# Side-chain substitutions at an antibody interface with an RRM domain

The target is an RRM domain-containing protein from Burkholderiaceae, possibly a single domain of it. The site spans two helices, their neighbouring loops and part of a strand, and the binder is an antibody Fv.

Target sequence: MGELWIGNVEADVTPEEIKAFLGKYGLPPFDAIQYVPGSGDRPAVILTYENIDADTLRTFQPRIHNLFWKNRSIVVQVVPTRSEN

Starting Fv: VH: DVQLQESGPSLVKPSQTLSLTCSVTGDSISSDFWSWIRKFPGNRLEYMGYVNSNGNPDYNPSLKSRISITRDTSKNQYYLDLNSVTTEDTATYYCANFAMEYWGQGTLVTVSA VL: DIVLTQSPATLSVTPGNSVSLSCRASQSIGILLHWYQQKSHESPRLLIKYGKYLSSGIPSRFRGRGRGTRFRLSINSVETEDFGMYFCQQAKGDHPTFGGGTKLEIK

Modelled complex:
């Protein structure tokens, strides 16, 4: 299991739009999505992948980080797990 | 309705540069990443590399010293240049989008003296 | 590089029967495997994404399963248009690699 944080997304972005965008660049559909509370003028989401670990997400992250999408350059980070401290 | 079409010479001499063009219709090349793949005699497929939506390439390390993938957004085309070819580079060359959902028809390039 | 080994190399089948094709990865790739079909004189056609998801327009007689290092492509009730080459492709490593292919031919 791994989690991907995507910030600076368009405020009204839908789960379907995120799946379509990421799928274009080789990421499978996420299993869960969480909109980040208090992300104000820089909305963010956390995506959960039940069958992809954090190390694999780290190989994808540079591919999609800073891509221009829906009039914004997105920020992509792999969420650390407790087993990684 | 994305369509891709390869074009270029079918015969290239050893030591020369193999140069191919992929013409894309039905989508802007700025909205995706674009790949080159080749299929050798004997049905072996090799991923060669891609150019991203910012125009920056990523290459298969086995080809990195000889390959260049570039694009021209005004023509909606992207290109393959493979330098210093040998008979081992004889293959059918395909262009495709990054997810490899849309492929060109393929073009056979023979490298022969 | 992540090596994909496909078996069998050739599979002979009578139309109407069902078959299963194997792809094995040299290391765990999670679900990051795709399947392609290539008929004579055609481009590859994406069949299955991420081990199990049918690509757009692919008939439901095609089914993918597996994760980790072992993957299978099944075709229920093979039709005459299904004969050709089948390739698996991994999407985990630094760059994609393909299996050597399975030729599906009429028995």

All structures and binding effects described here are computed predictions rather than measurements. Numbering is sequential along each chain. Binder residues are labelled VH or VL, and unlabelled residues belong to the target. Each step is made on, and compared with, the template, meaning the best design so far.

## VL Tyr50 and the VH loops

Step 1 puts valine in place of VL Tyr50 and is predicted to bind far worse. The tyrosine, in CDR-L2, lies along the target loop from Gly26 to Pro29 and hydrogen-bonds to the backbone of Gly26 and Leu27. Valine, short and without a hydroxyl, keeps only Pro28, suggesting that this loop needs both coverage and a well-placed polar group.

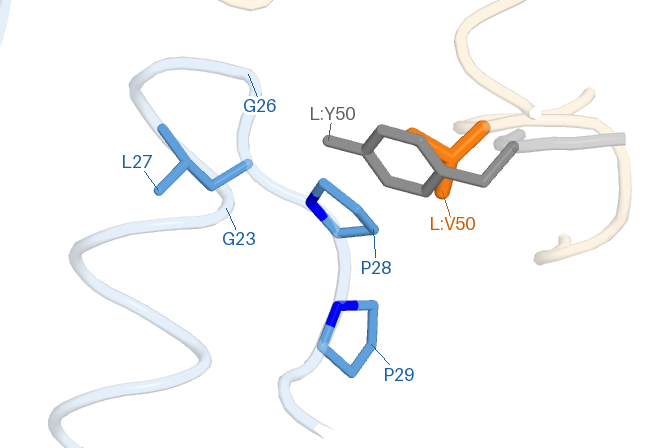
Valine (orange) in place of VL Tyr50 (gray), with target Gly23 and Gly26 to Pro29 in blue. These views use one predicted model apiece and draw its polar contacts as dashes; the text goes by what most predictions agree on, which may be fewer bonds.

In step 2, aspartate in place of VH Ser31 scores about level with the template and is not kept. This CDR-H1 position hydrogen-bonds to Lys24 and Tyr25 through its backbone, which either residue can supply.

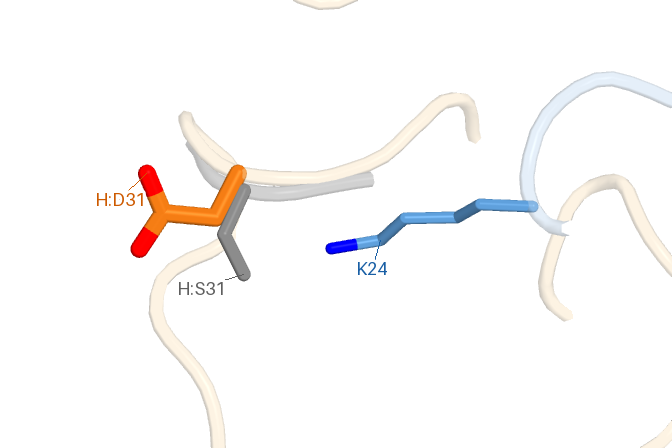
Aspartate in place of VH Ser31, beside target Lys24.

With phenylalanine in place of VH Ser53, step 3 underperforms badly in silico. The CDR-H2 serine only grazes Leu67. The new ring rests against that leucine, but VH Phe33 loses its own contact there, so the added bulk may displace a more useful interaction.

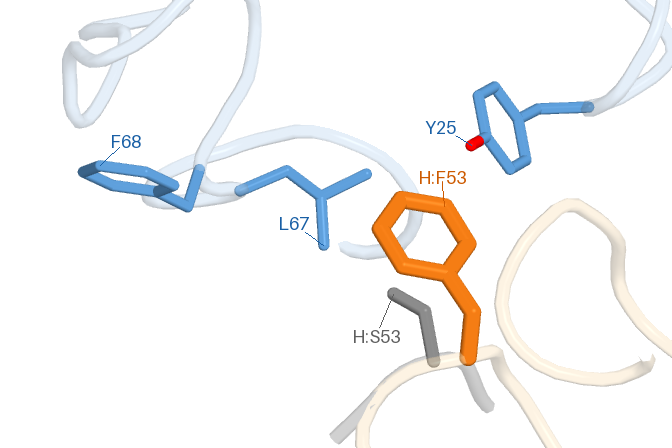
Phenylalanine in place of VH Ser53, with target Tyr25, Leu67 and Phe68.

## The aromatic side chains

Step 4, leucine in place of VH Phe33, scores below the template. The CDR-H1 phenylalanine spans Tyr25, Arg63 and Leu67, whereas leucine reaches only Tyr25. VH Phe98 gains Gly26, apparently without making up for the missing ring.

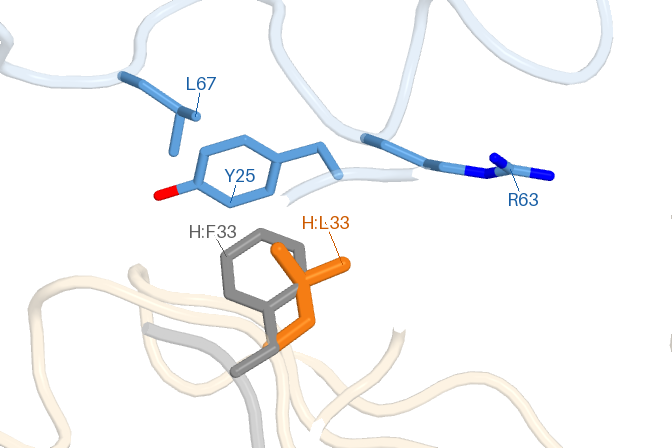
Leucine in place of VH Phe33, with target Tyr25, Arg63 and Leu67.

Step 5 combines tyrosine in place of VH Phe33, leucine in place of VH Phe98 and leucine in place of VL Ala91; by the model, it is far less likely to bind. In the template, both phenylalanines meet Tyr25 and Arg63, and the CDR-L3 alanine brushes Phe60. The variant cannot be placed reliably on the target, so its contacts offer no explanation.

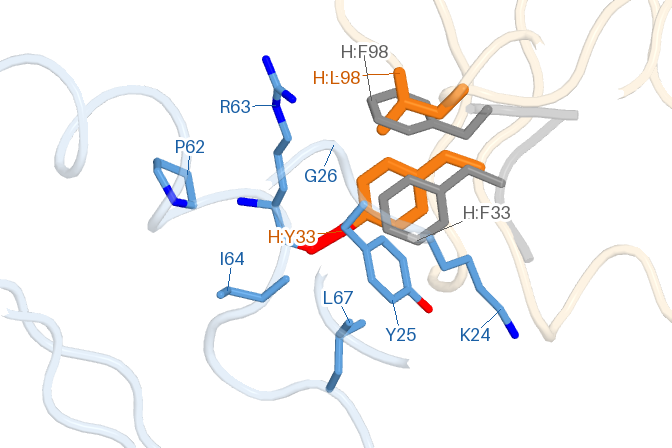
Tyrosine in place of VH Phe33 and leucine in place of VH Phe98, with target residues including Tyr25, Arg63 and Leu67.

With threonine alone in place of VH Phe98, in step 6, the modelled interface deteriorates sharply. The CDR-H3 ring lies against Tyr25 and Arg63, while the small, polar threonine makes no lasting contact. The hydrogen bond from VH Ser31 to Tyr25 and the contact of VL Tyr50 with Pro29 also go, although VH Asn54 gains a bond to the Asn66 backbone. The ring may therefore help seat the other loops.

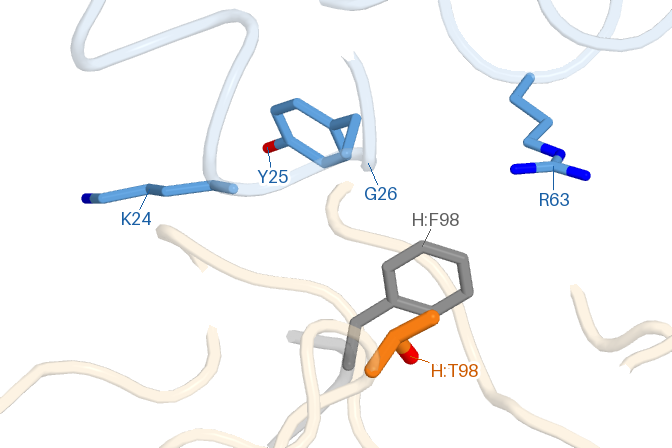
Threonine in place of VH Phe98, with target Lys24, Tyr25, Gly26 and Arg63.

Step 7 has glycine in place of VH Asp32, leucine in place of VH Ala99 and arginine in place of VL Tyr50, and scores far below the template. Beforehand, the aspartate leans on Lys24, the alanine skims Gly23 and Lys24, and the tyrosine covers the adjoining loop. No dependable arrangement emerges for the variant, and no single substitution can be blamed.

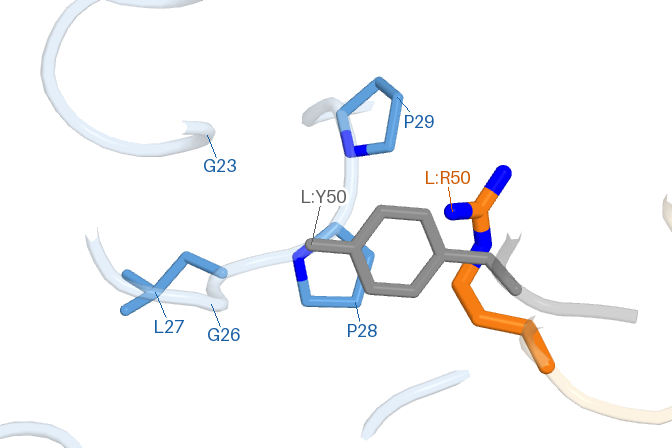
Arginine in place of VL Tyr50, with target Gly23 and Gly26 to Pro29.

Isoleucine in place of VL Tyr50, step 8, is predicted to bind worse. Like valine, it retains only Pro28 and gives up the hydrogen bonds to the target backbone. VL Ile31 also loses Pro28, while VL Leu32 gains Ile52. Hydrophobicity alone again seems insufficient here.

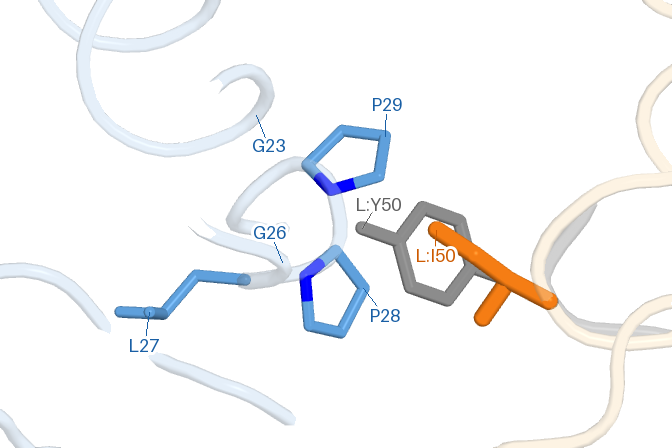
Isoleucine in place of VL Tyr50, with target Gly23 and Gly26 to Pro29.

Step 9 puts isoleucine in place of VH Phe33 and underperforms by a wide margin in silico. It keeps Tyr25 and Arg63 but loses Leu67, and VL Tyr50 no longer rests on Gly26. A new salt bridge from VH Asp27 to Lys24 and a contact between VH Phe98 and Gly26 do not compensate. Both aliphatic replacements miss Leu67, which may matter, but the contacts do not clearly explain why isoleucine costs more.

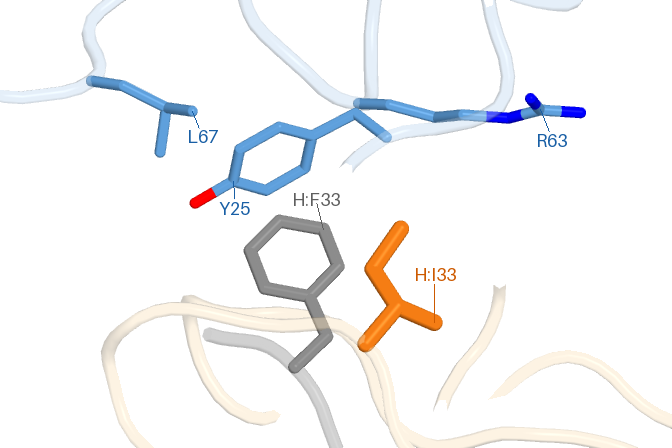
Isoleucine in place of VH Phe33, with target Tyr25, Arg63 and Leu67.

## Around target Pro28 and Arg63

In step 10, isoleucine in place of VL Leu32 scores below the template. This CDR-L1 position keeps Pro28 and Phe60 and adds Ile52, so the contacts do not account for the decline.

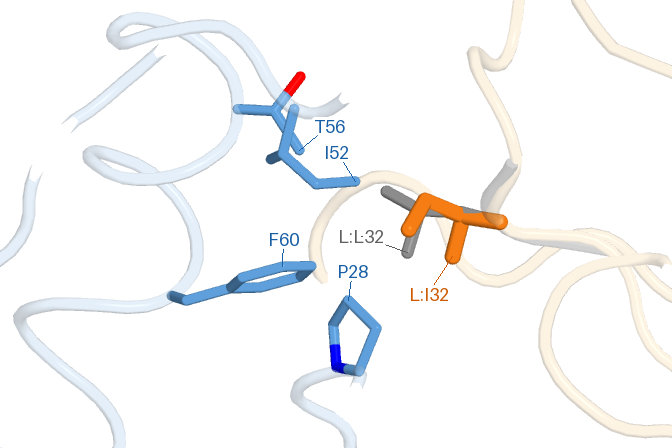
Isoleucine in place of VL Leu32, with target Pro28, Ile52, Thr56 and Phe60.

Step 11 brings serine in place of VH Phe33, leucine in place of VH Phe98 and arginine in place of VL Tyr50, and is predicted to bind far worse. Serine hydrogen-bonds to Tyr25 but loses Arg63 and Leu67, leucine retains Tyr25 and Arg63, and arginine keeps only Pro28. CDR-H2 picks up Tyr25, Asn66 and Leu67, while VH Ser31 loses its bond to Tyr25 and VL Ile31 leaves Pro28 and Asn51. The rearranged contacts appear to be a poor exchange for the aromatic rings.

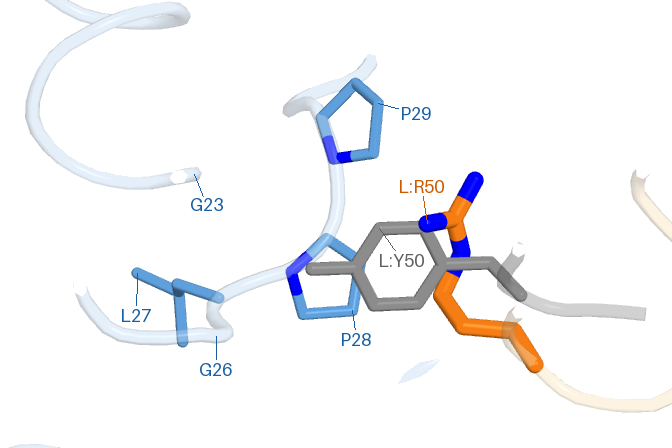
Arginine in place of VL Tyr50, beside target Gly23 and Gly26 to Pro29.

Step 12 brings threonine in place of VH Ser53, serine in place of VH Asn54 and threonine in place of VL Gly93, and outperforms the template in silico. VH Thr53 adds a faint touch of Tyr25 to that of Leu67, and VH position 54 has no stable contact before or after. VL Thr93 grazes Arg63, where glycine made no lasting contact.

Elsewhere, VL Asp94 forms a salt bridge with Arg63, and VL Leu32 reaches Ile52. Pairing the arginine's positive charge is a plausible source of the gain, although no substitution is tested alone. All three pass into the new template.

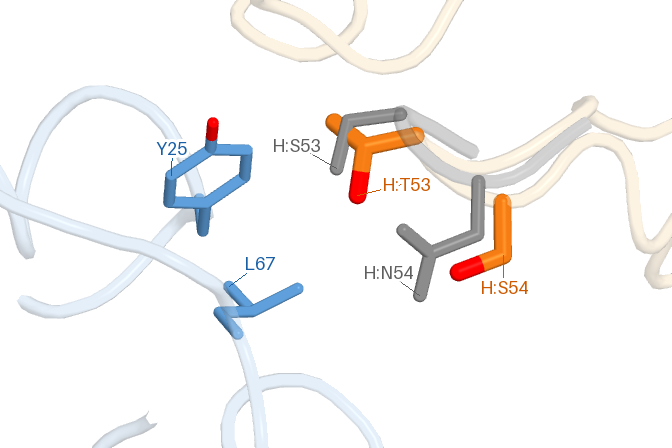
Threonine in place of VH Ser53 and serine in place of VH Asn54, with target Tyr25 and Leu67.

In step 13, with glutamate in place of VH Asp32, arginine in place of VL Tyr50 and alanine in place of VL Tyr53, the modelled interface deteriorates greatly. Glutamate preserves the Lys24 contact. Arginine covers Pro28 and Pro29 but lacks the bonds to Gly26 and Leu27, alanine gives up a light touch on Pro29, and VL Ile31 loses Pro28. The missing bonds echo steps 1 and 8, though the other substitutions may contribute.

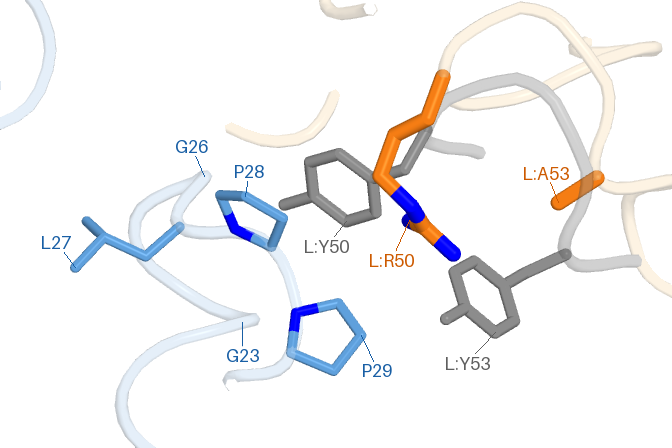
Arginine in place of VL Tyr50 and alanine in place of VL Tyr53, with target Gly23 and Gly26 to Pro29.

## CDR-L1 and target Asn51 to Phe60

Glutamine in place of VL Gly30, step 14, is predicted to bind better. Glycine only brushes Asn51, whereas glutamine lies against Ile52 and hydrogen-bonds to Thr56 and to both the backbone and side chain of Asp53. Its methylene stem and amide tip seem well matched to this mixed hydrophobic and polar patch. The substitution joins the template.

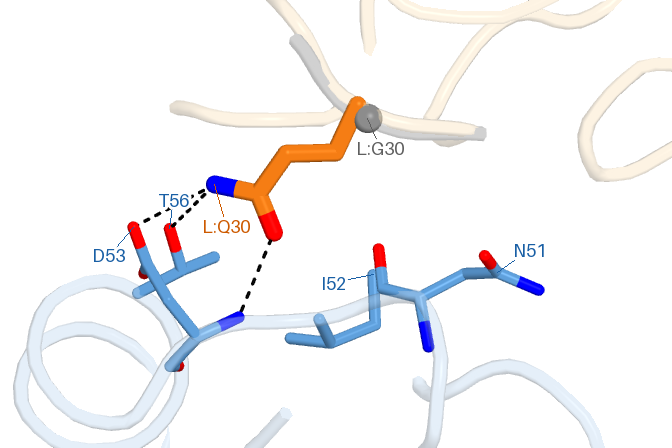
Glutamine in place of VL Gly30, with target Asn51, Ile52, Asp53 and Thr56.

Step 15 puts alanine in place of VL Gln30, asparagine in place of VL Ile31 and proline in place of VL Leu32, and is much less likely to bind, by the model. Alanine keeps Ile52 but loses the hydrogen bonds. The isoleucine's hold on Pro28, Asn51 and Ile52 fades to light touches of Pro28 and Ile52, and the leucine's on Pro28, Ile52 and Phe60 to a graze of Phe60. A new backbone hydrogen bond from VL Lys92 to Thr59 apparently cannot offset these combined losses, and the template stands.

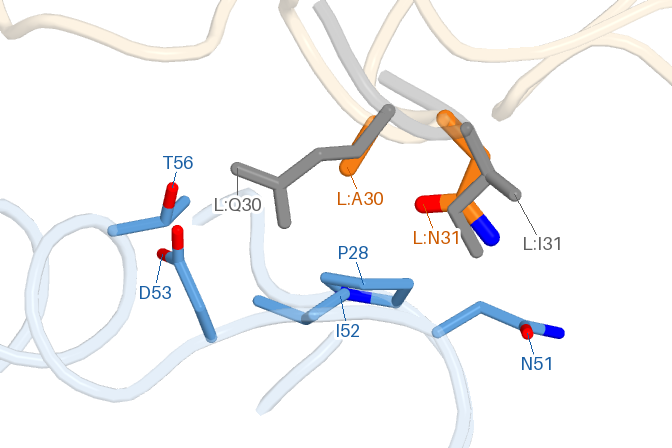
Alanine in place of VL Gln30 and asparagine in place of VL Ile31, with target Pro28, Asn51, Ile52, Asp53 and Thr56.

## The whole interface

The best design comes from step 14 and carries VH Thr53, VH Ser54, VL Gln30 and VL Thr93. It is predicted to bind far better than the starting Fv, with a confidently modelled interface.

Final Fv: VH: DVQLQESGPSLVKPSQTLSLTCSVTGDSISSDFWSWIRKFPGNRLEYMGYVNTSGNPDYNPSLKSRISITRDTSKNQYYLDLNSVTTEDTATYYCANFAMEYWGQGTLVTVSA VL: DIVLTQSPATLSVTPGNSVSLSCRASQSIQILLHWYQQKSHESPRLLIKYGKYLSSGIPSRFRGRGRGTRFRLSINSVETEDFGMYFCQQAKTDHPTFGGGTKLEIK

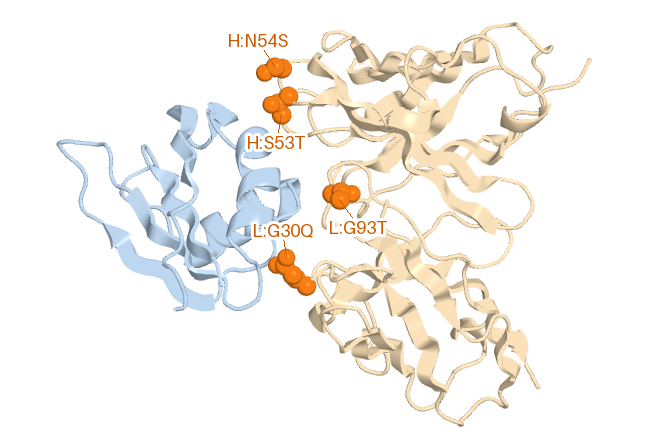
The final complex, with the target pale blue, the binder pale orange and side chains that differ from the start as orange spheres.

The predictions favor an aromatic core: phenylalanines at VH 33 and 98 against Tyr25 and Arg63, the former also reaching Leu67, and tyrosine at VL 50 to cover Gly26 to Pro29 and bond to the backbone there. Hydrophobic VL Ile31 and VL Leu32 together extend this surface over Pro28, Ile52 and Phe60.

Around that core, they favor matched polar groups: VL Gln30 for Asp53 and Thr56, VL Asp94 for Arg63, and framework VL Arg67 for Asn51. VH Asp32 sits against Lys24, while VH 31 works through its backbone and accepts serine or aspartate. The predictions argue against smaller, non-aromatic residues in the core, a bulky ring at VH 53, isoleucine at VL 32, and trimming VL 30 to 32 together.